Side-chain replacements in an antibody against a GatB/YqeY domain

The target is a GatB/YqeY domain-containing protein from an unclassified member of the Parcubacteria group: MSLKQKIQEDLNSALKARENLKRVVLSSLLSAIHNKEIEKRTIQKLQEAAELTDEEIIKVIQTEIKKRKQAIELYEKGNRPELAKKEKEEMDILLKYILI

The starting antibody Fv, numbered sequentially along each chain, is: VH: EVQLQQSGPELVQPGASVKISCKTSGYSFDDYAMHWVKQSHGKSLEWIGGIIPVVDITSYKQSFKDKATLTVDKSSSTAYMELNSLTSEDSAVYYCATVWYRYWGQGTLVTVSA VL: DILLTQSPAILSVSPGERVSFSCRASQSISKYLHWFQQRINGSPRLLIEYTSDLRSGIPSRFSGSGSGTDFTLTINSVESEDIADYYCQQILINPPTFGSGTKLEIK

In silico complex, binder last:
Amino acid sequence: MSLKQKIQEDLNSALKARENLKRVVLSSLLSAIHNKEIEKRTIQKLQEAAELTDEEIIKVIQTEIKKRKQAIELYEKGNRPELAKKEKEEMDILLKYILI
Amino acid sequence: EVQLQQSGPELVQPGASVKISCKTSGYSFDDYAMHWVKQSHGKSLEWIGGIIPVVDITSYKQSFKDKATLTVDKSSSTAYMELNSLTSEDSAVYYCATVWYRYWGQGTLVTVSA
Amino acid sequence: DILLTQSPAILSVSPGERVSFSCRASQSISKYLHWFQQRINGSPRLLIEYTSDLRSGIPSRFSGSGSGTDFTLTINSVESEDIADYYCQQILINPPTFGSGTKLEIK
């Protein structure tokens, strides 16, 4: 099972379980993956869909984690712990795919 | 080919510390979590924690939070685990594992004796 | 923490027999369960990912099934090289946890 398929199945499960934050985070992640696939097809001049490898998907996930880690640091410095908590919850959803 | 080579066995006194190394090759060290797992004699496997080098994030099982410290050296593609304040309960084989538990080191035996 | 209970603790079978290993979770883990083999003096070896996905290089006599709380590892026709301890692992809920293990013996 590819990493993309695992993310898609988790999104489907989050929809069924009405886990709204998880659904939004995973849907956004799949959109980011799709955008990179479009870029890959264009750069490589491929006639058909250019799916990302698991290694390429890991790099997309790492970028999304770094954004949230930076936001957490800024919110903590700005005394906004409620916003930092929300970013941490989002980051923890993404971490599942590269930490566990 | 992916390889994880752990440091050799340790015989140590109670109260001491030990630092186990896990030298890696054949995969992208920075991109994957390195996990550490304890196996006491005749017992099952217990996850200690994991570290992801590229994002500098470490996670520990709660019972190991004050016992283990995970670090990496990216330049040598080597992961480390330090165990402090050793007791006989820490005597075990310790493994490193990576790429979603697909690759494991050979294990490091730690024996704590009076 | 998710408790994984493996039964029986020991399986003793003859070569060529079909054998099944049971793993039960204390709560649903969907299909996020791995199976490992550990031969004497060896490191754990990943056999099956995500309940049923056979790892590259693992013989086709190994298979996995189940979902939710009940999972099974099956060896269709046991060979002498299959003498080992077998562990399940859940990877849905932090911390990852392992089952108690089942020892396979060949008569």

All structures and outcomes here are computed predictions, untested by experiment.

The first candidate carries light-chain L92Y, where leucine grazes target Lys96. This is predicted to boost binding, and the candidate becomes the current lead. Tyrosine also only grazes Lys96, so the contacts do not explain the gain.

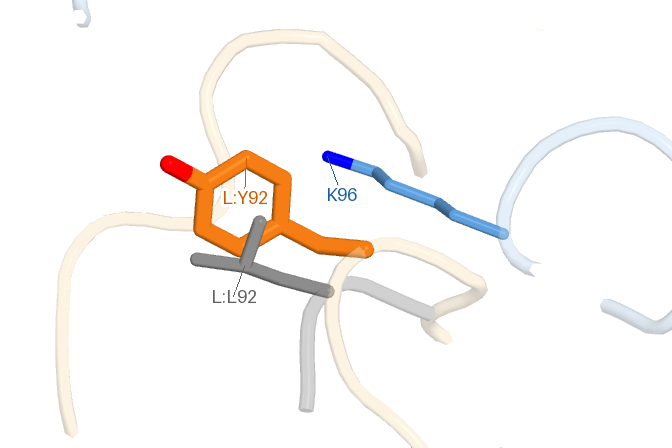
Light-chain L92Y near target Lys96, with the old side chain gray, the new one orange and the target blue. These views use one predicted model apiece and draw its polar contacts as dashes; some don't hold up in repeat predictions, and the text doesn't count them.

Heavy-chain V55I, D56S and S59D come with light-chain Y32L. The original residues respectively meet target Gln62, Ile65, Lys66 and Lys69; form a salt bridge with Lys69; touch Leu99; and contact Met1, Lys6 and Asp10. Predicted binding diminishes sharply. No reliable pose emerges, leaving the cause unresolved.

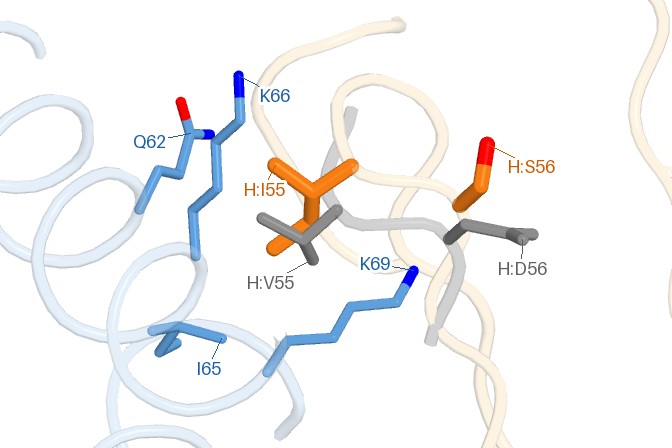
Heavy-chain V55I and D56S with target Gln62, Ile65, Lys66 and Lys69.

Heavy-chain Y32S and V55Y alter a ring lying on target Ile58 and the valine beside target Ile65. The pair is predicted to diminish binding greatly. Ser32 has no stable contact, while Tyr55 loses Ile65 and the neighboring salt bridge disappears. Lost packing and added bulk may both contribute.

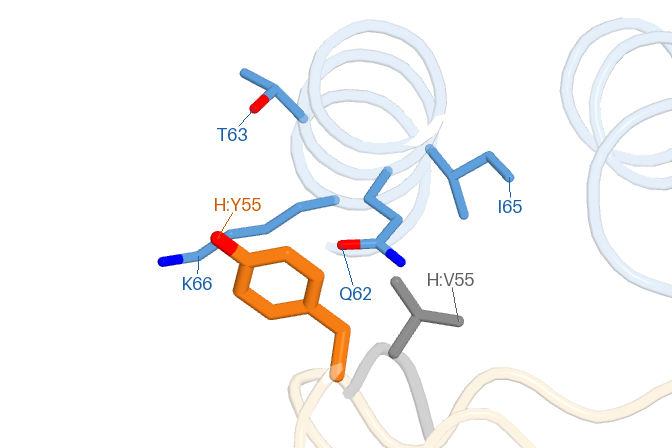
Heavy-chain V55Y with target Gln62, Thr63, Ile65 and Lys66.

Heavy-chain Y32S, I57V and Y101M accompany light-chain Y32F. The old heavy-chain residues respectively touch target Ile58, Met91 with Leu95, and marginally Ile100; the light-chain tyrosine hydrogen-bonds to target Asp10. Modelled binding is much diminished. Val57 keeps its partners and adds target Lys69, but Ser32 and Met101 disengage, and Phe32 lacks the hydroxyl for Asp10. Any of these losses could matter.

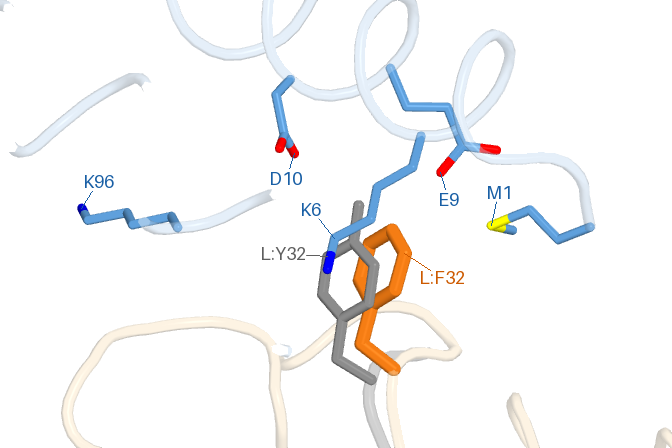
Light-chain Y32F with target Met1, Lys6 and Asp10.

Light-chain I93M changes a residue that skims target Ile100. Predicted binding is essentially unchanged, and the current lead stays. Methionine makes equally little contact, suggesting a peripheral position.

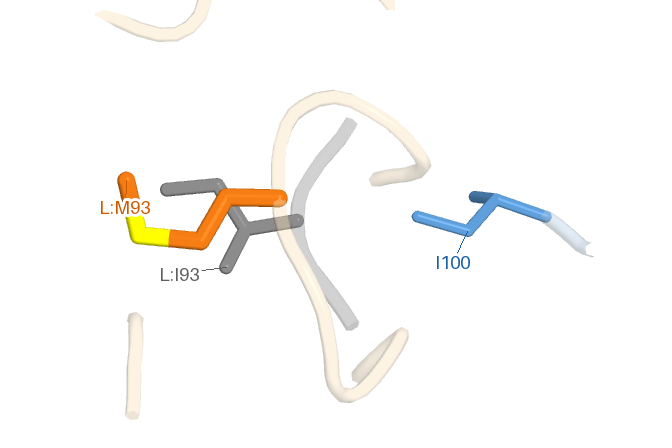
Light-chain I93M beside target Ile100.

Light-chain I91A and N94L replace residues resting against target Ile100. Computed binding holds about level, and the pair is not adopted. Both new residues still reach Ile100. Leu94 gains target Leu99 as heavy-chain Ser59 loses it, perhaps an even trade.

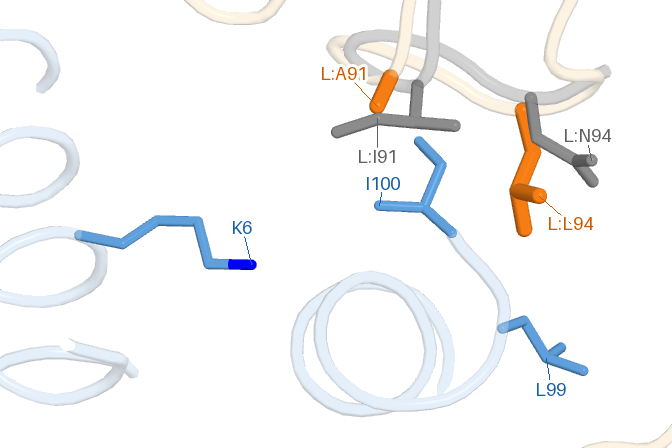
Light-chain I91A and N94L with target Lys6, Leu99 and Ile100.

Light-chain Y32L, now alone, removes the tyrosine that touches target Met1 and Lys6 and hydrogen-bonds to Asp10. It is predicted to diminish binding severely. Leucine retains only Lys6, so this version of the interface apparently depends on tyrosine's reach or hydroxyl.

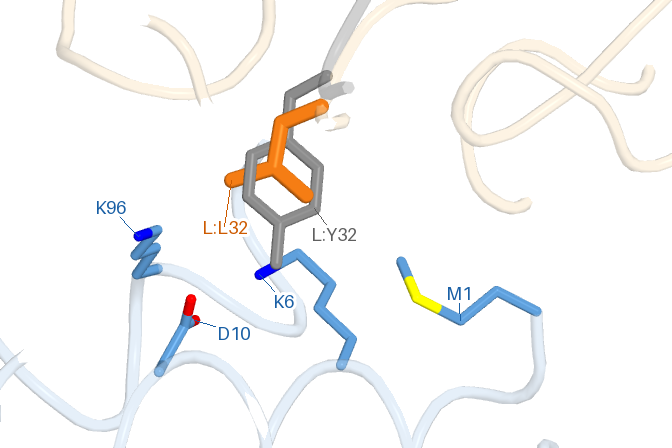
Light-chain Y32L with target Met1, Lys6 and Asp10.

Heavy-chain Y32F and W100F change rings that both lie against target Ile58. Together they diminish predicted binding. Phe32 shifts to target Glu55, and Phe100 meets target Asp54, Ile58 and Ile100. The cost may arise elsewhere, since light-chain Ile91 and Asn94 release Ile100 and the salt bridge to target Lys69 breaks.

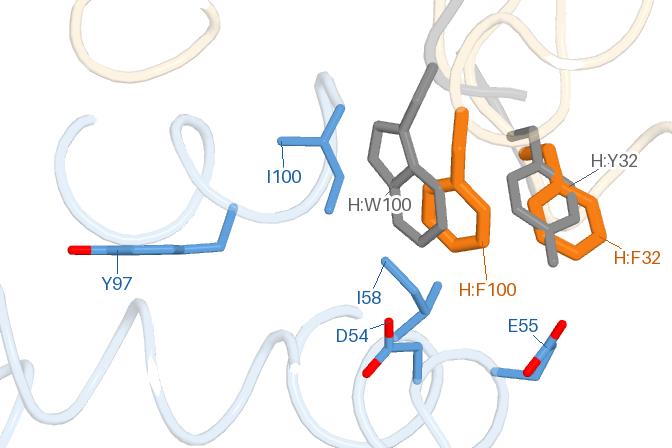
Heavy-chain W100F and Y32F with target Asp54, Glu55, Ile58 and Ile100.

Heavy-chain W100F is next paired with light-chain I91A, at positions touching target Ile58 and Ile100 respectively. This candidate is predicted to boost binding greatly and becomes the current lead. Phe100 spans target Asp54, Glu55 and Ile58, while Ala91 only brushes target Lys6 and Ile100. Neither replacement brought a gain in its earlier pairing, so shrinking both side chains together may let the two CDR3 loops settle better against the target.

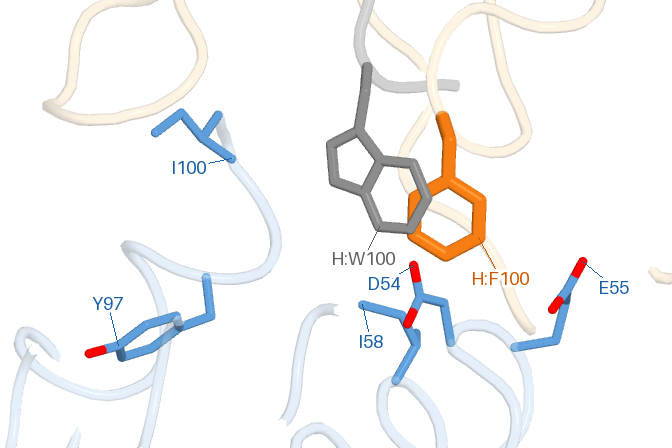
Heavy-chain W100F with target Asp54, Glu55 and Ile58.

Heavy-chain D30T, Y32F and V99Q join light-chain Y32L. Heavy-chain Asp30 and Val99 lack stable contacts and Tyr32 touches target Glu55, while light-chain Tyr32 now engages target Met1, Lys6 and Glu9. The combination boosts predicted binding, and all four replacements pass into the current lead. Gln99 lies against target Ile58 and hydrogen-bonds to the target's Ile98 backbone, Phe32 covers Glu55 and Ile58, and Thr30 grazes target Gln62. Light-chain Leu32 keeps Met1 and Lys6 without hydrogen bonds. The added contacts, including a bond from light-chain Tyr50 to the target's Leu3 backbone, may offset a replacement that was costly earlier, though no single contribution is isolated.

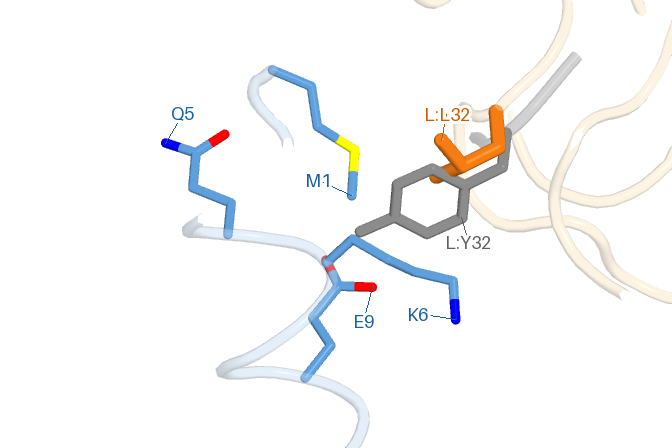
Light-chain Y32L with target Met1, Gln5, Lys6 and Glu9.

Heavy-chain A33P replaces an alanine in glancing contact with target Gln62, Ile98 and Leu99. Expected binding scarcely moves, so alanine stays. Proline fits against Ile98, but heavy-chain Gln99 loses its packing and hydrogen bond, which may cancel any benefit.

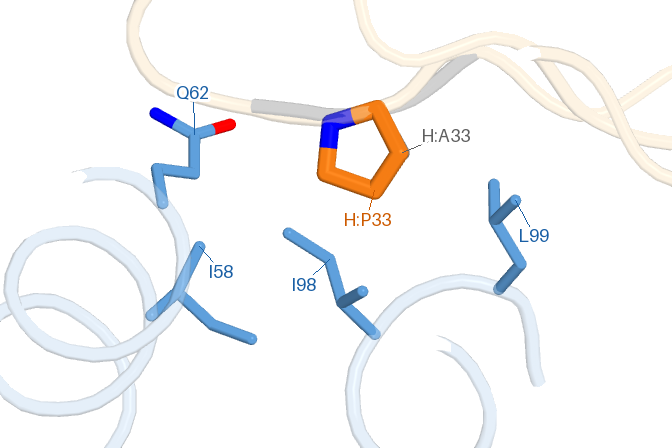
Heavy-chain A33P with target Ile58, Gln62, Ile98 and Leu99.

Heavy-chain I57R, S59R and F100W are combined with light-chain K31M. Ile57 and Ser59 cover target Met91, Leu95 and Leu99, Phe100 meets target Leu3, Asp54, Glu55 and Ile58, and Lys31 skims target Met1. The set is predicted to diminish binding drastically. There is no dependable pose to inspect, but long, charged arginines plausibly suit the hydrophobic patch poorly.

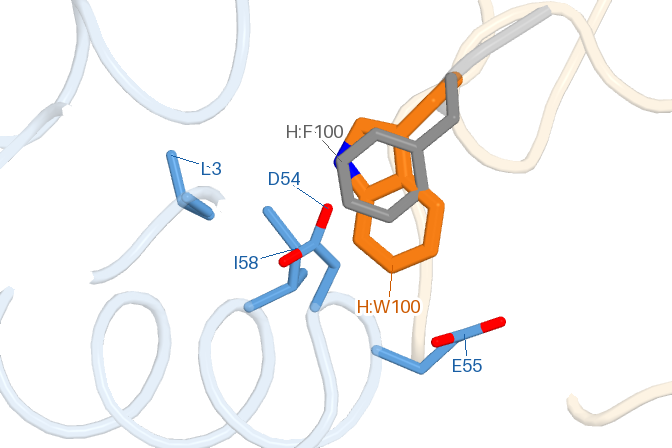
Heavy-chain F100W laid onto the earlier design's pose, with target Leu3, Asp54, Glu55 and Ile58.

Light-chain Y50L and Y92W follow. Tyr50 touches target Met1, Ser2 and Asp54, hydrogen-bonding to Asp54 and the Leu3 backbone; Tyr92 rests on target Lys6. Modelled binding diminishes. Trp92 adds target Leu3, but Leu50 keeps only Met1, making the lost hydrogen bonds a likely factor.

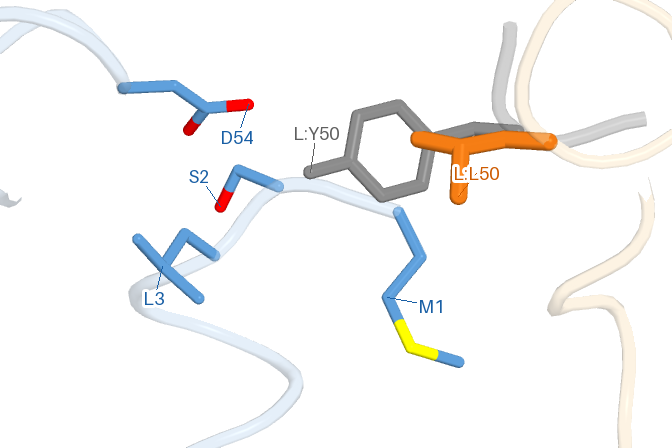
Light-chain Y50L with target Met1, Ser2, Leu3 and Asp54.

Light-chain P96G removes a ring seated against target Ile100. The replacement is predicted to diminish binding. Glycine makes no lasting contact, and heavy-chain Tyr101 loses its bond to the Ile100 backbone. Proline probably supplies both surface and rigidity around the target's C-terminus.

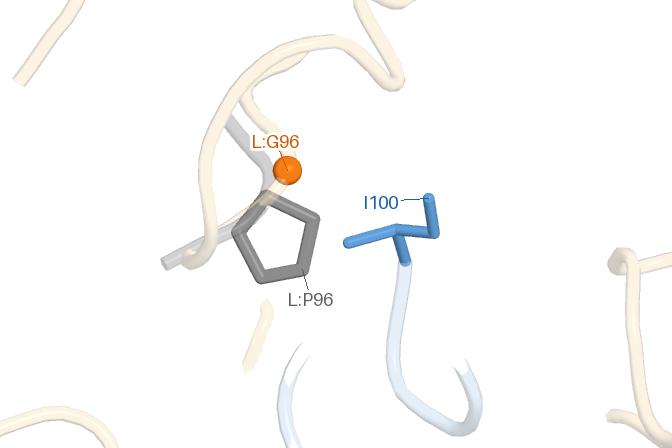
Light-chain P96G beside target Ile100.

Heavy-chain F32P and Q99Y replace the ring on target Glu55 and Ile58 and the glutamine that meets Ile58 and the Ile98 backbone. Predicted binding diminishes steeply. Pro32 disengages, and Tyr99 instead touches and hydrogen-bonds to Glu55. That bond seems insufficient compensation, and proline may also distort CDR-H1.

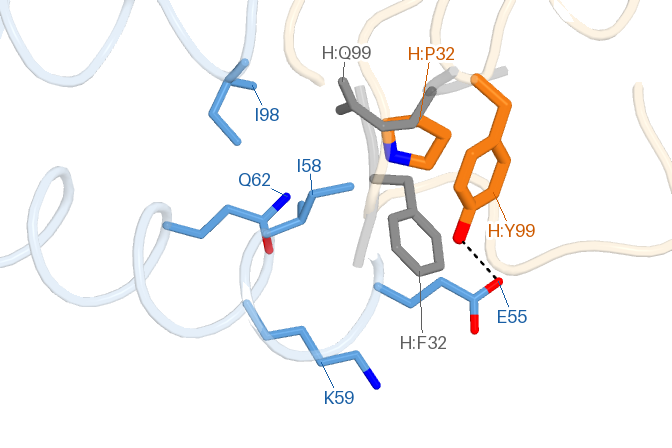
Heavy-chain Q99Y and F32P with target Glu55, Ile58 and Ile98.

Heavy-chain F32Y and Y101R accompany light-chain A91I and Y92F. Beforehand, Phe32 covers target Glu55 and Ile58, Tyr101 touches target Ile100 and bonds to its backbone, Ala91 grazes that residue, and Tyr92 meets target Lys6. This candidate is predicted to diminish binding. Tyr32 and Ile91 preserve the earlier contacts, whereas Arg101 and Phe92 make backbone hydrogen bonds without the former packing. That loss, or renewed bulk at light-chain position 91, may be responsible.

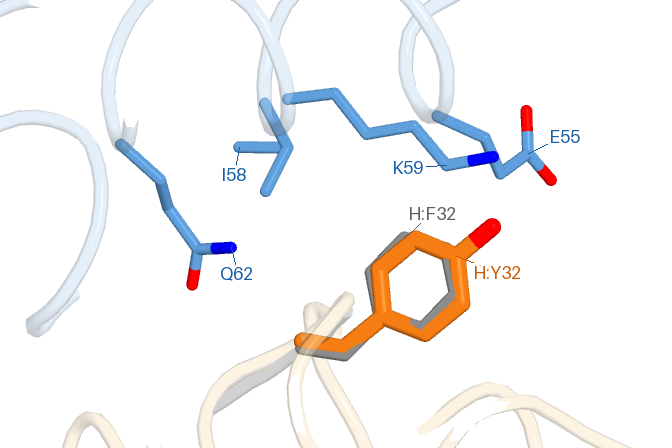
Heavy-chain F32Y with target Glu55, Ile58, Lys59 and Gln62.

The best design overall carries heavy-chain D30T, Y32F, V99Q and W100F with light-chain Y32L, I91A and L92Y, together predicted to boost binding greatly over the start. Its sequence is: VH: EVQLQQSGPELVQPGASVKISCKTSGYSFTDFAMHWVKQSHGKSLEWIGGIIPVVDITSYKQSFKDKATLTVDKSSSTAYMELNSLTSEDSAVYYCATQFYRYWGQGTLVTVSA VL: DILLTQSPAILSVSPGERVSFSCRASQSISKLLHWFQQRINGSPRLLIEYTSDLRSGIPSRFSGSGSGTDFTLTINSVESEDIADYYCQQAYINPPTFGSGTKLEIK

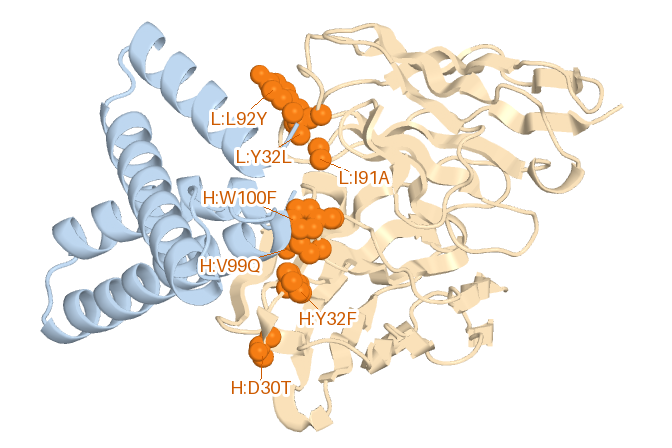
The whole final complex, with the target pale blue, the antibody pale orange and the side chains that differ from the start as orange spheres.

The predictions favor covering the target helix around Asp54, Glu55 and Ile58 with an aromatic ring at heavy-chain position 32 and phenylalanine at 100, the latter paired with a small light-chain Ala91. Heavy-chain Gln99 adds a polar link to the target's backbone. Around the target's N-terminus they favor light-chain Tyr50, which both packs and hydrogen-bonds, and Tyr92. The target's hydrophobic C-terminal stretch is held by heavy-chain Ile57, Ser59 and Tyr101 and light-chain Pro96.

They disfavor glycine at light-chain position 96 and, on the evidence of combined replacements only, serine or proline at heavy-chain position 32 and arginines facing the hydrophobic stretch. Light-chain position 32 depends on context: leucine is costly as a lone change to an early lead, yet is accommodated once the surrounding interface has changed.